# A two-helix minibinder against a Vagococcus DNA replication protein

The site on this DNA replication protein from Vagococcus poses a problem of mixed chemistry. Methionine, cysteine and isoleucine side chains lie among small hydroxyl groups, backbone polar groups and positively charged residues. A partner has to cover the nonpolar surface while compensating any polar group it takes away from water.

Target sequence: MKRKELSIIETSVVCMIPRGKDKKIPLKEITKSIGIDERSIQSVISRLIMIHGIPICASRGINSDNGFYIPINEKERSEGLRSIKMQTVNMTERIQSVEAANLNTWNEGLIYNYQESLGV

Starting binder, 65 residues: QKMSKKELLRLIRKLFKKIRRIREEASSSSGSGSSSELEKEFRKAAKELFKVLRMLERENEEQAQ

Modelled complex:
Amino acid sequence: MKRKELSIIETSVVCMIPRGKDKKIPLKEITKSIGIDERSIQSVISRLIMIHGIPICASRGINSDNGFYIPINEKERSEGLRSIKMQTVNMTERIQSVEAANLNTWNEGLIYNYQESLGV
Amino acid sequence: QKMSKKELLRLIRKLFKKIRRIREEASSSSGSGSSSELEKEFRKAAKELFKVLRMLERENEEQAQ
Repeated sequence: MKRKELSIIETSVVCMIPRGKDKKIPLKEITKSIGIDERSIQSVISRLIMIHGIPICASRGINSDNGFYIPINEKERSEGLRSIKMQTVNMTERIQSVEAANLNTWNEGLIYNYQESLGV
Repeated sequence: QKMSKKELLRLIRKLFKKIRRIREEASSSSGSGSSSELEKEFRKAAKELFKVLRMLERENEEQAQ
């Protein structure tokens, strides 16, 4: 595989991302340091992974506060991929369920619960 | 002396602000400065940025060890 030259922004992002799951950098620190929006930084990170093969993982977090790190061993890599792998399985199952449904009869035999409360 | 990770990130932020100002000045057409002078300033700022980025990468590498 040919070596690909990184842009100034791509280089900056790679250099900011720490090694090791415990050392992660929040997305907001990257956006603050480079001065571009979160969507753009996430696009950069996606290209670093997909095109340049850099093993960036995200810790489980909420929304824009995810932390990024580069795993230092197989255990950290496996941990970093677990959530994405589970999401992938769930999406595949969702696709298969929609594909398998009978578009003419899918609603037959449903029992609707009209008494369900707000608190579920 | 050895700069902290937070100080390195602040310096990166300052350098990106400088790069943005240079790019804005270059795009404002035939301004007071020549494009040769702005190119020199850009290369200087980029060189400084790469020095800081290498320091940050080294710091991240040391902390992983």

All structures and binding effects described here are computed predictions, and none has been measured. Each mutant is made from the best design so far, the incumbent, and compared with it.

## L56T

With L56T, the binder is predicted to hold the target more loosely. L56, on the binder's second helix, rests against target C15 and M16. Threonine is shorter, more polar and less suited to a helix, so it probably covers these sulfur-bearing side chains poorly, although the mutant has no reliable pose to confirm this. Leucine stays.

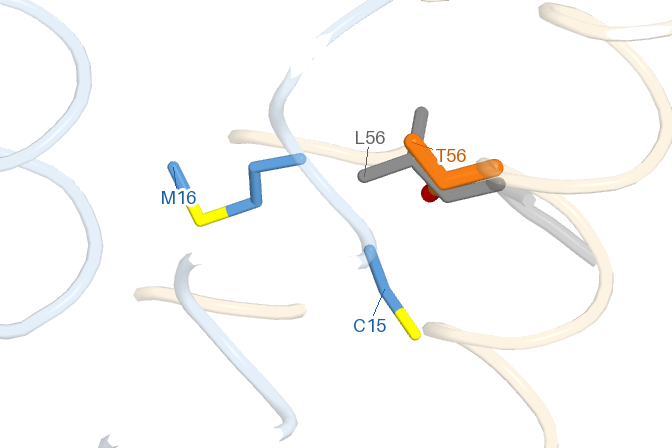
L56T beside target C15 and M16, with the old side chain gray, the new one orange and target residues blue. Only one of the repeated predictions is pictured each time, with dashes for its possible hydrogen bonds; the text follows the consensus of the predictions, so the two can differ.

## F16H/L49M/L53I

With F16H/L49M/L53I, the modelled grip is far worse. In the incumbent, F16 lies against target S12 and I34, L49 against I8, and L53 against T11, S12 and C15. The mutant cannot be placed with confidence. Reshaping nonpolar contacts on both helices plausibly spoils the fit, but no single substitution can be blamed, and none is kept.

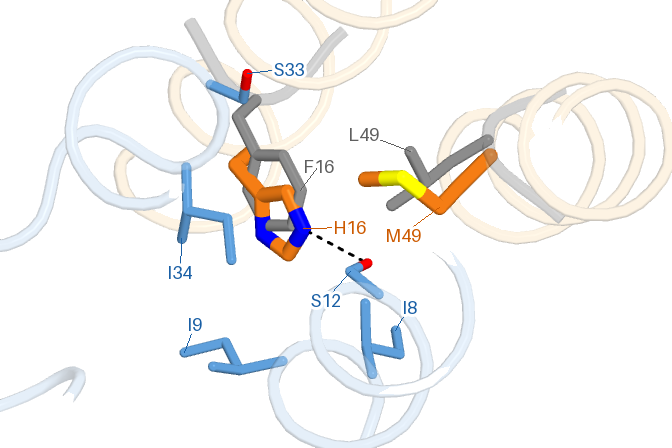
F16H and L49M with target I8, I9, S12, S33 and I34.

## N60D

Taken alone, N60D is expected to bind much less tightly than the incumbent. Binder N60 hydrogen-bonds to the backbone of target C15 and touches P18. Aspartate has nearly the same shape but cannot donate a hydrogen bond, and its charge would be unwelcome beside a carbonyl oxygen. This explanation is an inference, since the mutant's pose is uncertain. Asparagine remains.

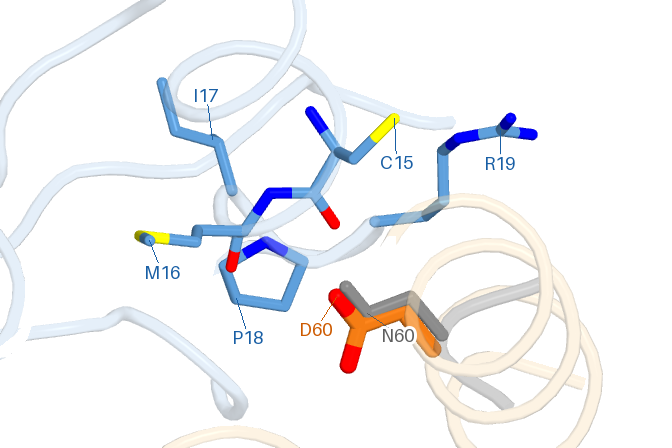
N60D laid onto the earlier design's pose, beside target C15 through R19.

## L9V/I19L/N60M

Applied together, L9V/I19L/N60M is predicted to be strongly detrimental to binding. Binder L9 contacts target M16, while I19 only grazes I8. Valine shortens the reach of position 9, and methionine cannot reproduce the hydrogen bond from N60 to target C15. Either loss could matter, but the substitutions arrive together and yield no dependable pose. All are discarded.

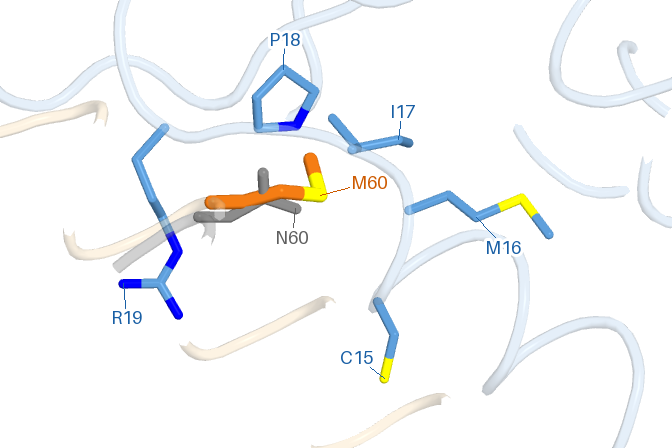
N60M superimposed on the earlier design's pose, near target C15 through R19.

## L9K

L9K counts as a loss for predicted binding. The binder's leucine offers target M16 a branched hydrocarbon surface, whereas lysine brings a flexible chain and a positive charge to a site that already carries several. The new contacts are unresolved, but poorer nonpolar packing is a reasonable reading. The incumbent stands.

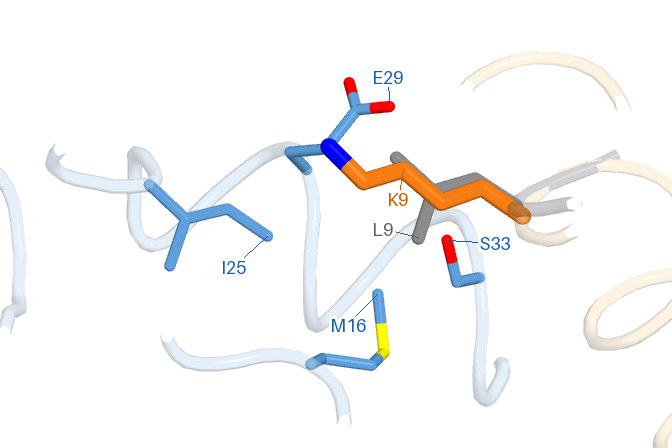
L9K with target M16, I25, E29 and S33.

## L49I

For L49I, the prediction is looser binding. Binder L49 meets target I8, and the mutant settles into no trustworthy arrangement. Isoleucine has leucine's size and hydrophobicity but branches closer to the backbone, so the cost may lie in shape or in helix stability. L49 is retained.

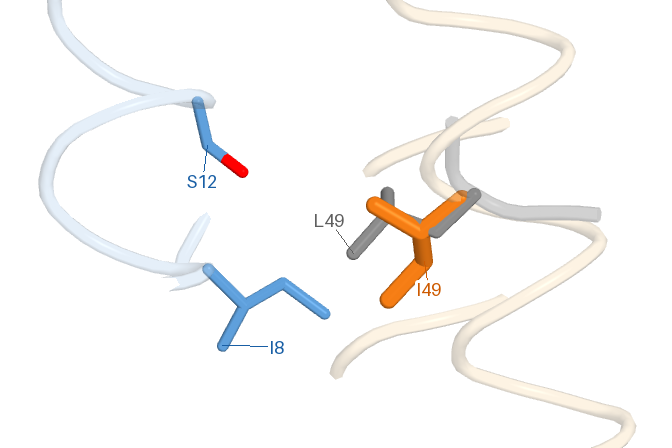
L49I near target I8 and S12.

## L9S

With L9S, the binder's computed grip weakens. Serine is small and polar, and probably cannot cover target M16 as leucine does, though the mutant's placement is unclear. A long charged side chain and a short neutral one have now both fared worse here, which suggests that the shared cost is the loss of leucine. The substitution is dropped.

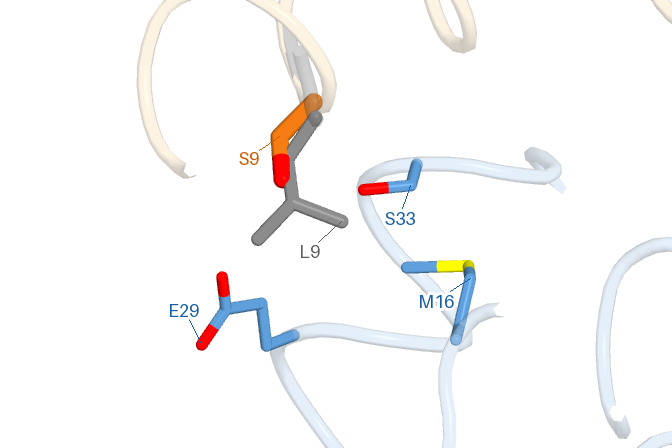
L9S with target M16, E29 and S33.

## L56R

On its own, L56R is expected to bind less tightly than the incumbent. It puts a large charged group where the binder's leucine covers target C15 and M16, and no convincing pose emerges. Read alongside L56T, the result suggests that this patch prefers a nonpolar partner. L56 stays.

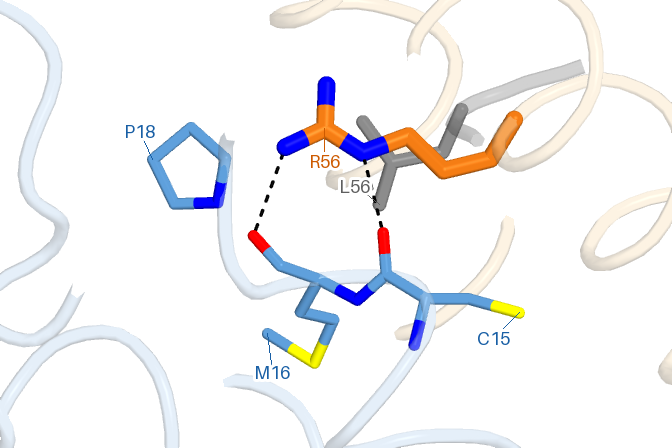
L56R beside target C15, M16 and P18.

## E61P

Applied to this binder, E61P is predicted to harm binding. Binder E61 makes only glancing contact with target R19, so the old contacts explain little, and the new ones are unknown. Proline lacks a backbone amide hydrogen and may distort the second helix right beside N60. It also removes a negative charge near the target's arginine. Glutamate is kept.

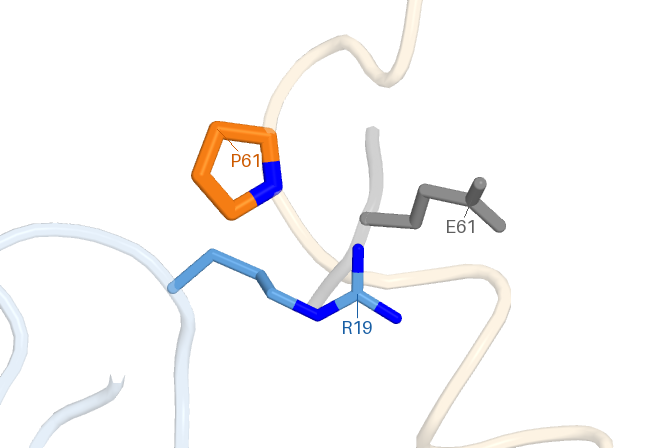
E61P laid onto the earlier design's pose, with target R19.

## L53K

L53K is a heavy loss for modelled binding. Binder L53 sits centrally, spanning target T11, S12 and C15. A lysine here would probably have to shed water without an acidic partner to compensate, although the mutant gives no firm geometry to inspect. The incumbent is unchanged.

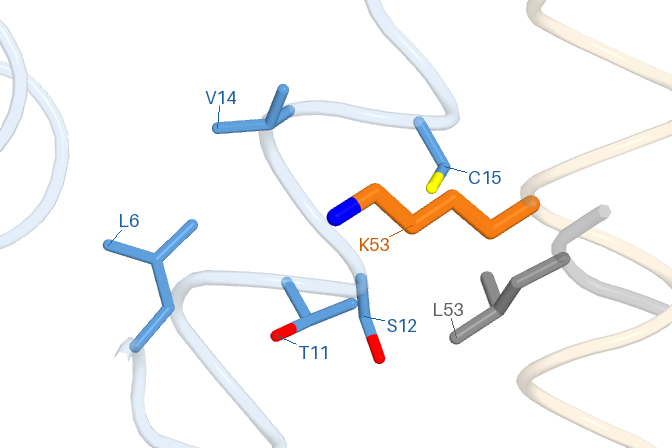
L53K overlaid on the earlier design's pose, among target L6, T11, S12, V14 and C15.

## R20I/A46Q/E61Y

For R20I/A46Q/E61Y, predicted binding is looser. Binder R20 hydrogen-bonds to the backbone of target I34, which an isoleucine side chain cannot do. A46 and E61 only brush target I8 and R19, respectively. The missing hydrogen bond is a candidate cause, but without a secure pose or separate mutants the effects cannot be divided. None is carried forward.

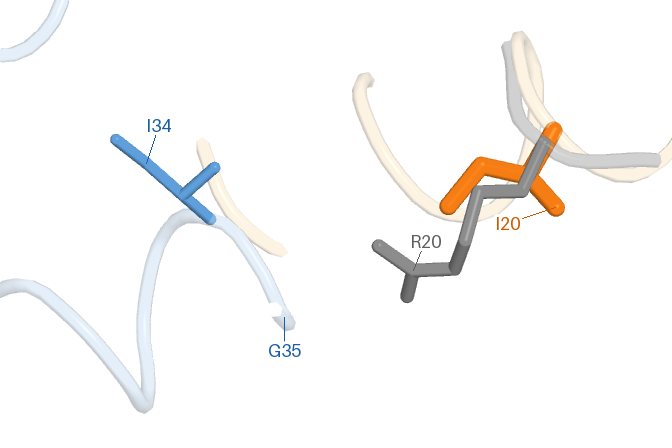
R20I beside target I34 and G35.

## A46F

With A46F, the binder is predicted to grip less well. Its alanine scarcely reaches target I8, and a larger side chain could in principle close the gap. The rigid phenyl ring may be too bulky or poorly shaped for that space, though its position is not established. The starting design remains the incumbent.

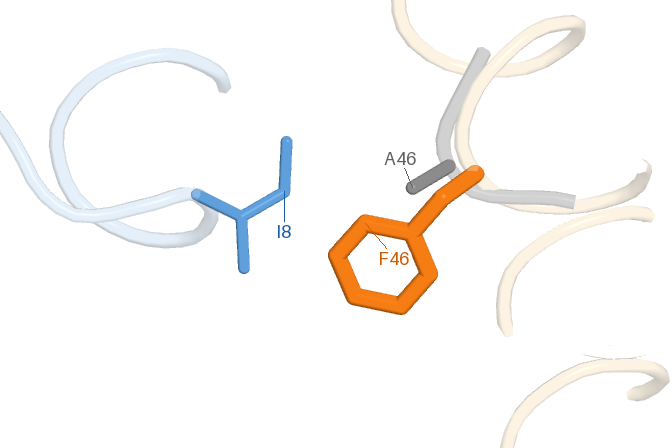
A46F next to target I8.

## K5R

Taken alone, K5R is expected to bind more tightly than the incumbent. Near the start of the binder's first helix, K5 only skims target P18. Arginine lies against that proline and hydrogen-bonds to the backbone of target M16. Its longer reach and flat, donor-rich guanidinium group plausibly allow it to do both.

Elsewhere, binder Q63 gains contact with target K23, while F50 loses contact with target T11 and N60 with P18. The K5R mutant becomes the incumbent.

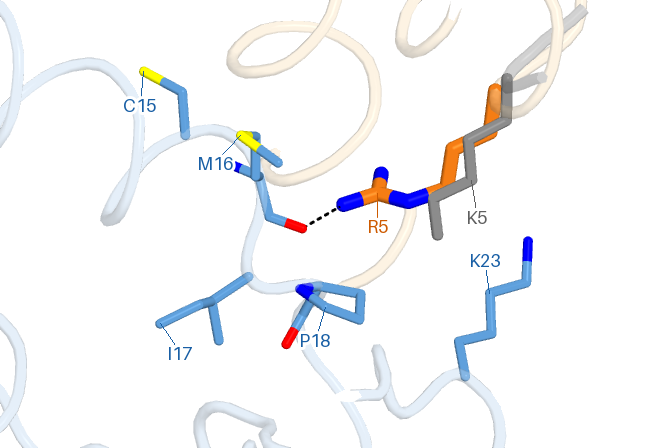
K5R with target C15, M16, I17, P18 and K23.

## R20H

Applied to the new incumbent, R20H is predicted to benefit binding. Histidine preserves the hydrogen bond that arginine makes to the backbone of target I34, and binder F16, a helical turn away, gains contact with target I9. A shorter, less flexible side chain may supply the same bond at a lower cost in mobility, with less positive charge near a basic surface. R20H is carried forward with K5R.

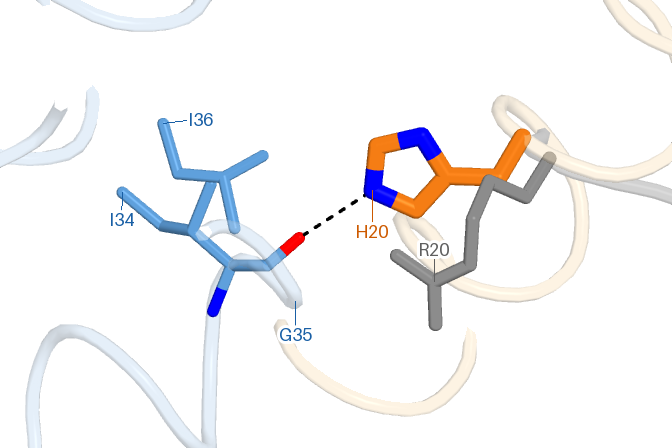
R20H beside target I34, G35 and I36.

## R13E/S27K/E61A

R13E/S27K/E61A comes out about neutral for predicted binding. Binder R13 lies against target K32 and S33, with its positive charge close to the lysine's. Glutamate keeps those contacts and removes the like-charge pairing. Position 27 has no consistent target contact as serine or lysine, and position 61 only grazes target R19 as glutamate or alanine.

A gain at one position could be masked by a loss at another, or each effect could be small. The set is not adopted.

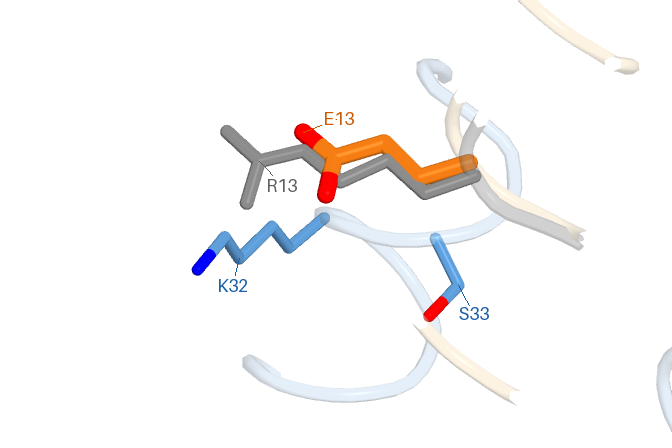
R13E with target K32 and S33.

## R13E/A26M/E57W

For R13E/A26M/E57W, the prediction is tighter binding. E13 again preserves contact with target K32 and S33 without the like charge, and position 26 makes no lasting contact before or after. Binder E57, which forms a salt bridge with target R19 in the starting design, merely brushes C15 in the incumbent. Tryptophan there lies against both C15 and R19. Binder E61 also gains a salt bridge to R19, while I12 loses contact with target M16.

A broad indole ring suits both a cysteine and an arginine side chain, making E57W a plausible contributor, but no mutant isolates it. All three substitutions pass into the incumbent.

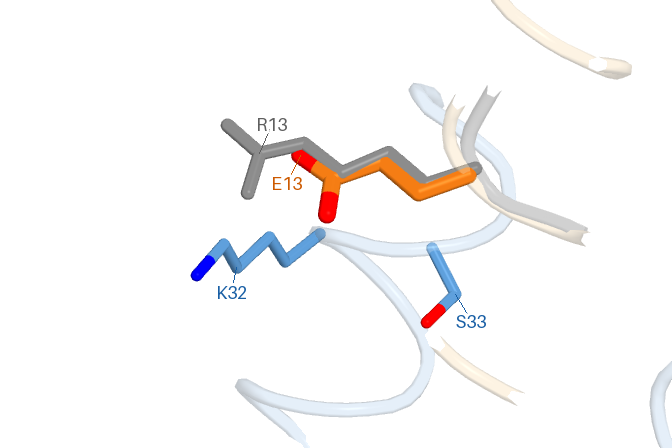
R13E facing target K32 and S33.

## A46L

With A46L, the modelled grip is about the same. Leucine turns alanine's marginal approach to target I8 into real packing, but binder L53 loses contact with target T11, and the two changes may offset each other. Leucine seems easier to accommodate than phenylalanine, although the two are tested in different incumbents. Alanine stays.

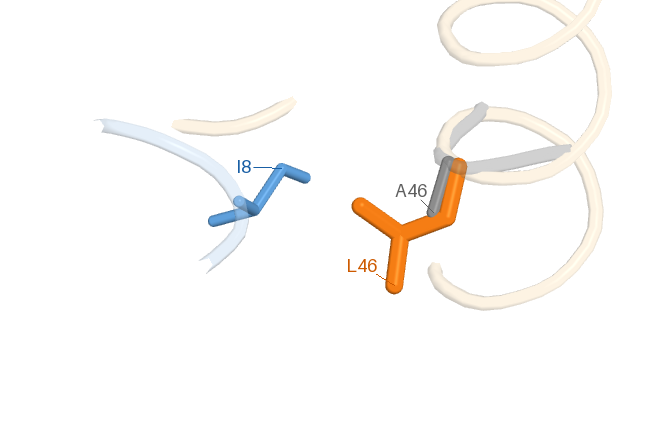
A46L next to target I8.

## E13Q

By itself, E13Q is expected to bind about as tightly as the incumbent. Glutamine rests against target K32 and S33 just as the binder's glutamate does. Because it keeps the shape and drops the charge, the result suggests that a negative charge is not required here. E13 is retained.

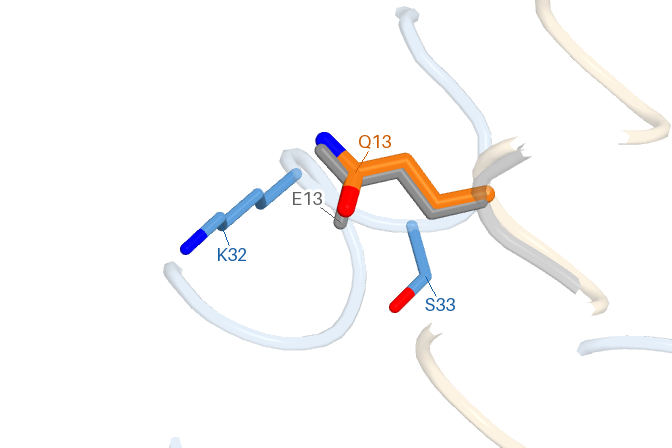
E13Q with target K32 and S33.

## The final design: K5R/R13E/R20H/A26M/E57W

The best design overall carries K5R/R13E/R20H/A26M/E57W. It is predicted to bind far better than the starting design, and its interface is modelled with confidence.

Final sequence: QKMSRKELLRLIEKLFKKIHRIREEMSSSSGSGSSSELEKEFRKAAKELFKVLRMLWRENEEQAQ

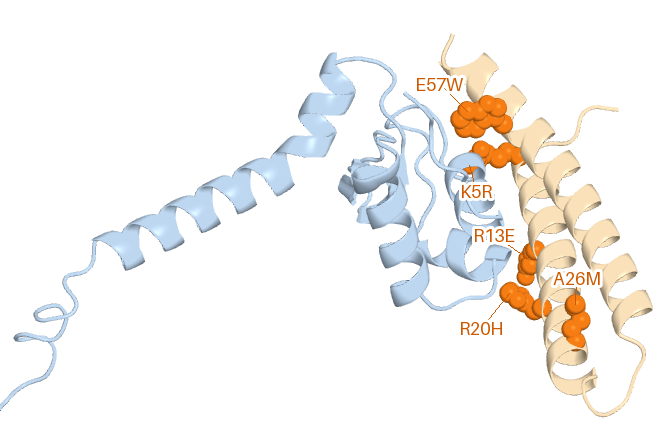
The whole final complex, with the target pale blue, the binder pale orange and side chains that differ from the start as orange spheres.

## What this target wants

The predictions favor a nonpolar center, with binder leucines at 9, 53 and 56 covering target T11, S12, C15 and M16. Binder F16 extends that surface toward target I9 and I34, and F50 toward I8. Position 49 fares better as leucine than as isoleucine.

Around this center, they favor side chains that hydrogen-bond to the target's backbone: arginine at 5 for M16, histidine at 20 for I34 and asparagine at 60 for C15. The best design meets target R19 with an aromatic residue at 57 and an acid at 61, though their separate contributions are unresolved. Glutamate and glutamine serve about equally at 13, beside target K32.

The predictions disfavor polar or charged replacements for the central leucines, aspartate at 60, proline at 61 and phenylalanine at 46. Extra contact alone does not ensure better predicted binding, as leucine at 46 shows, so each new contact has to be weighed against what shifts elsewhere.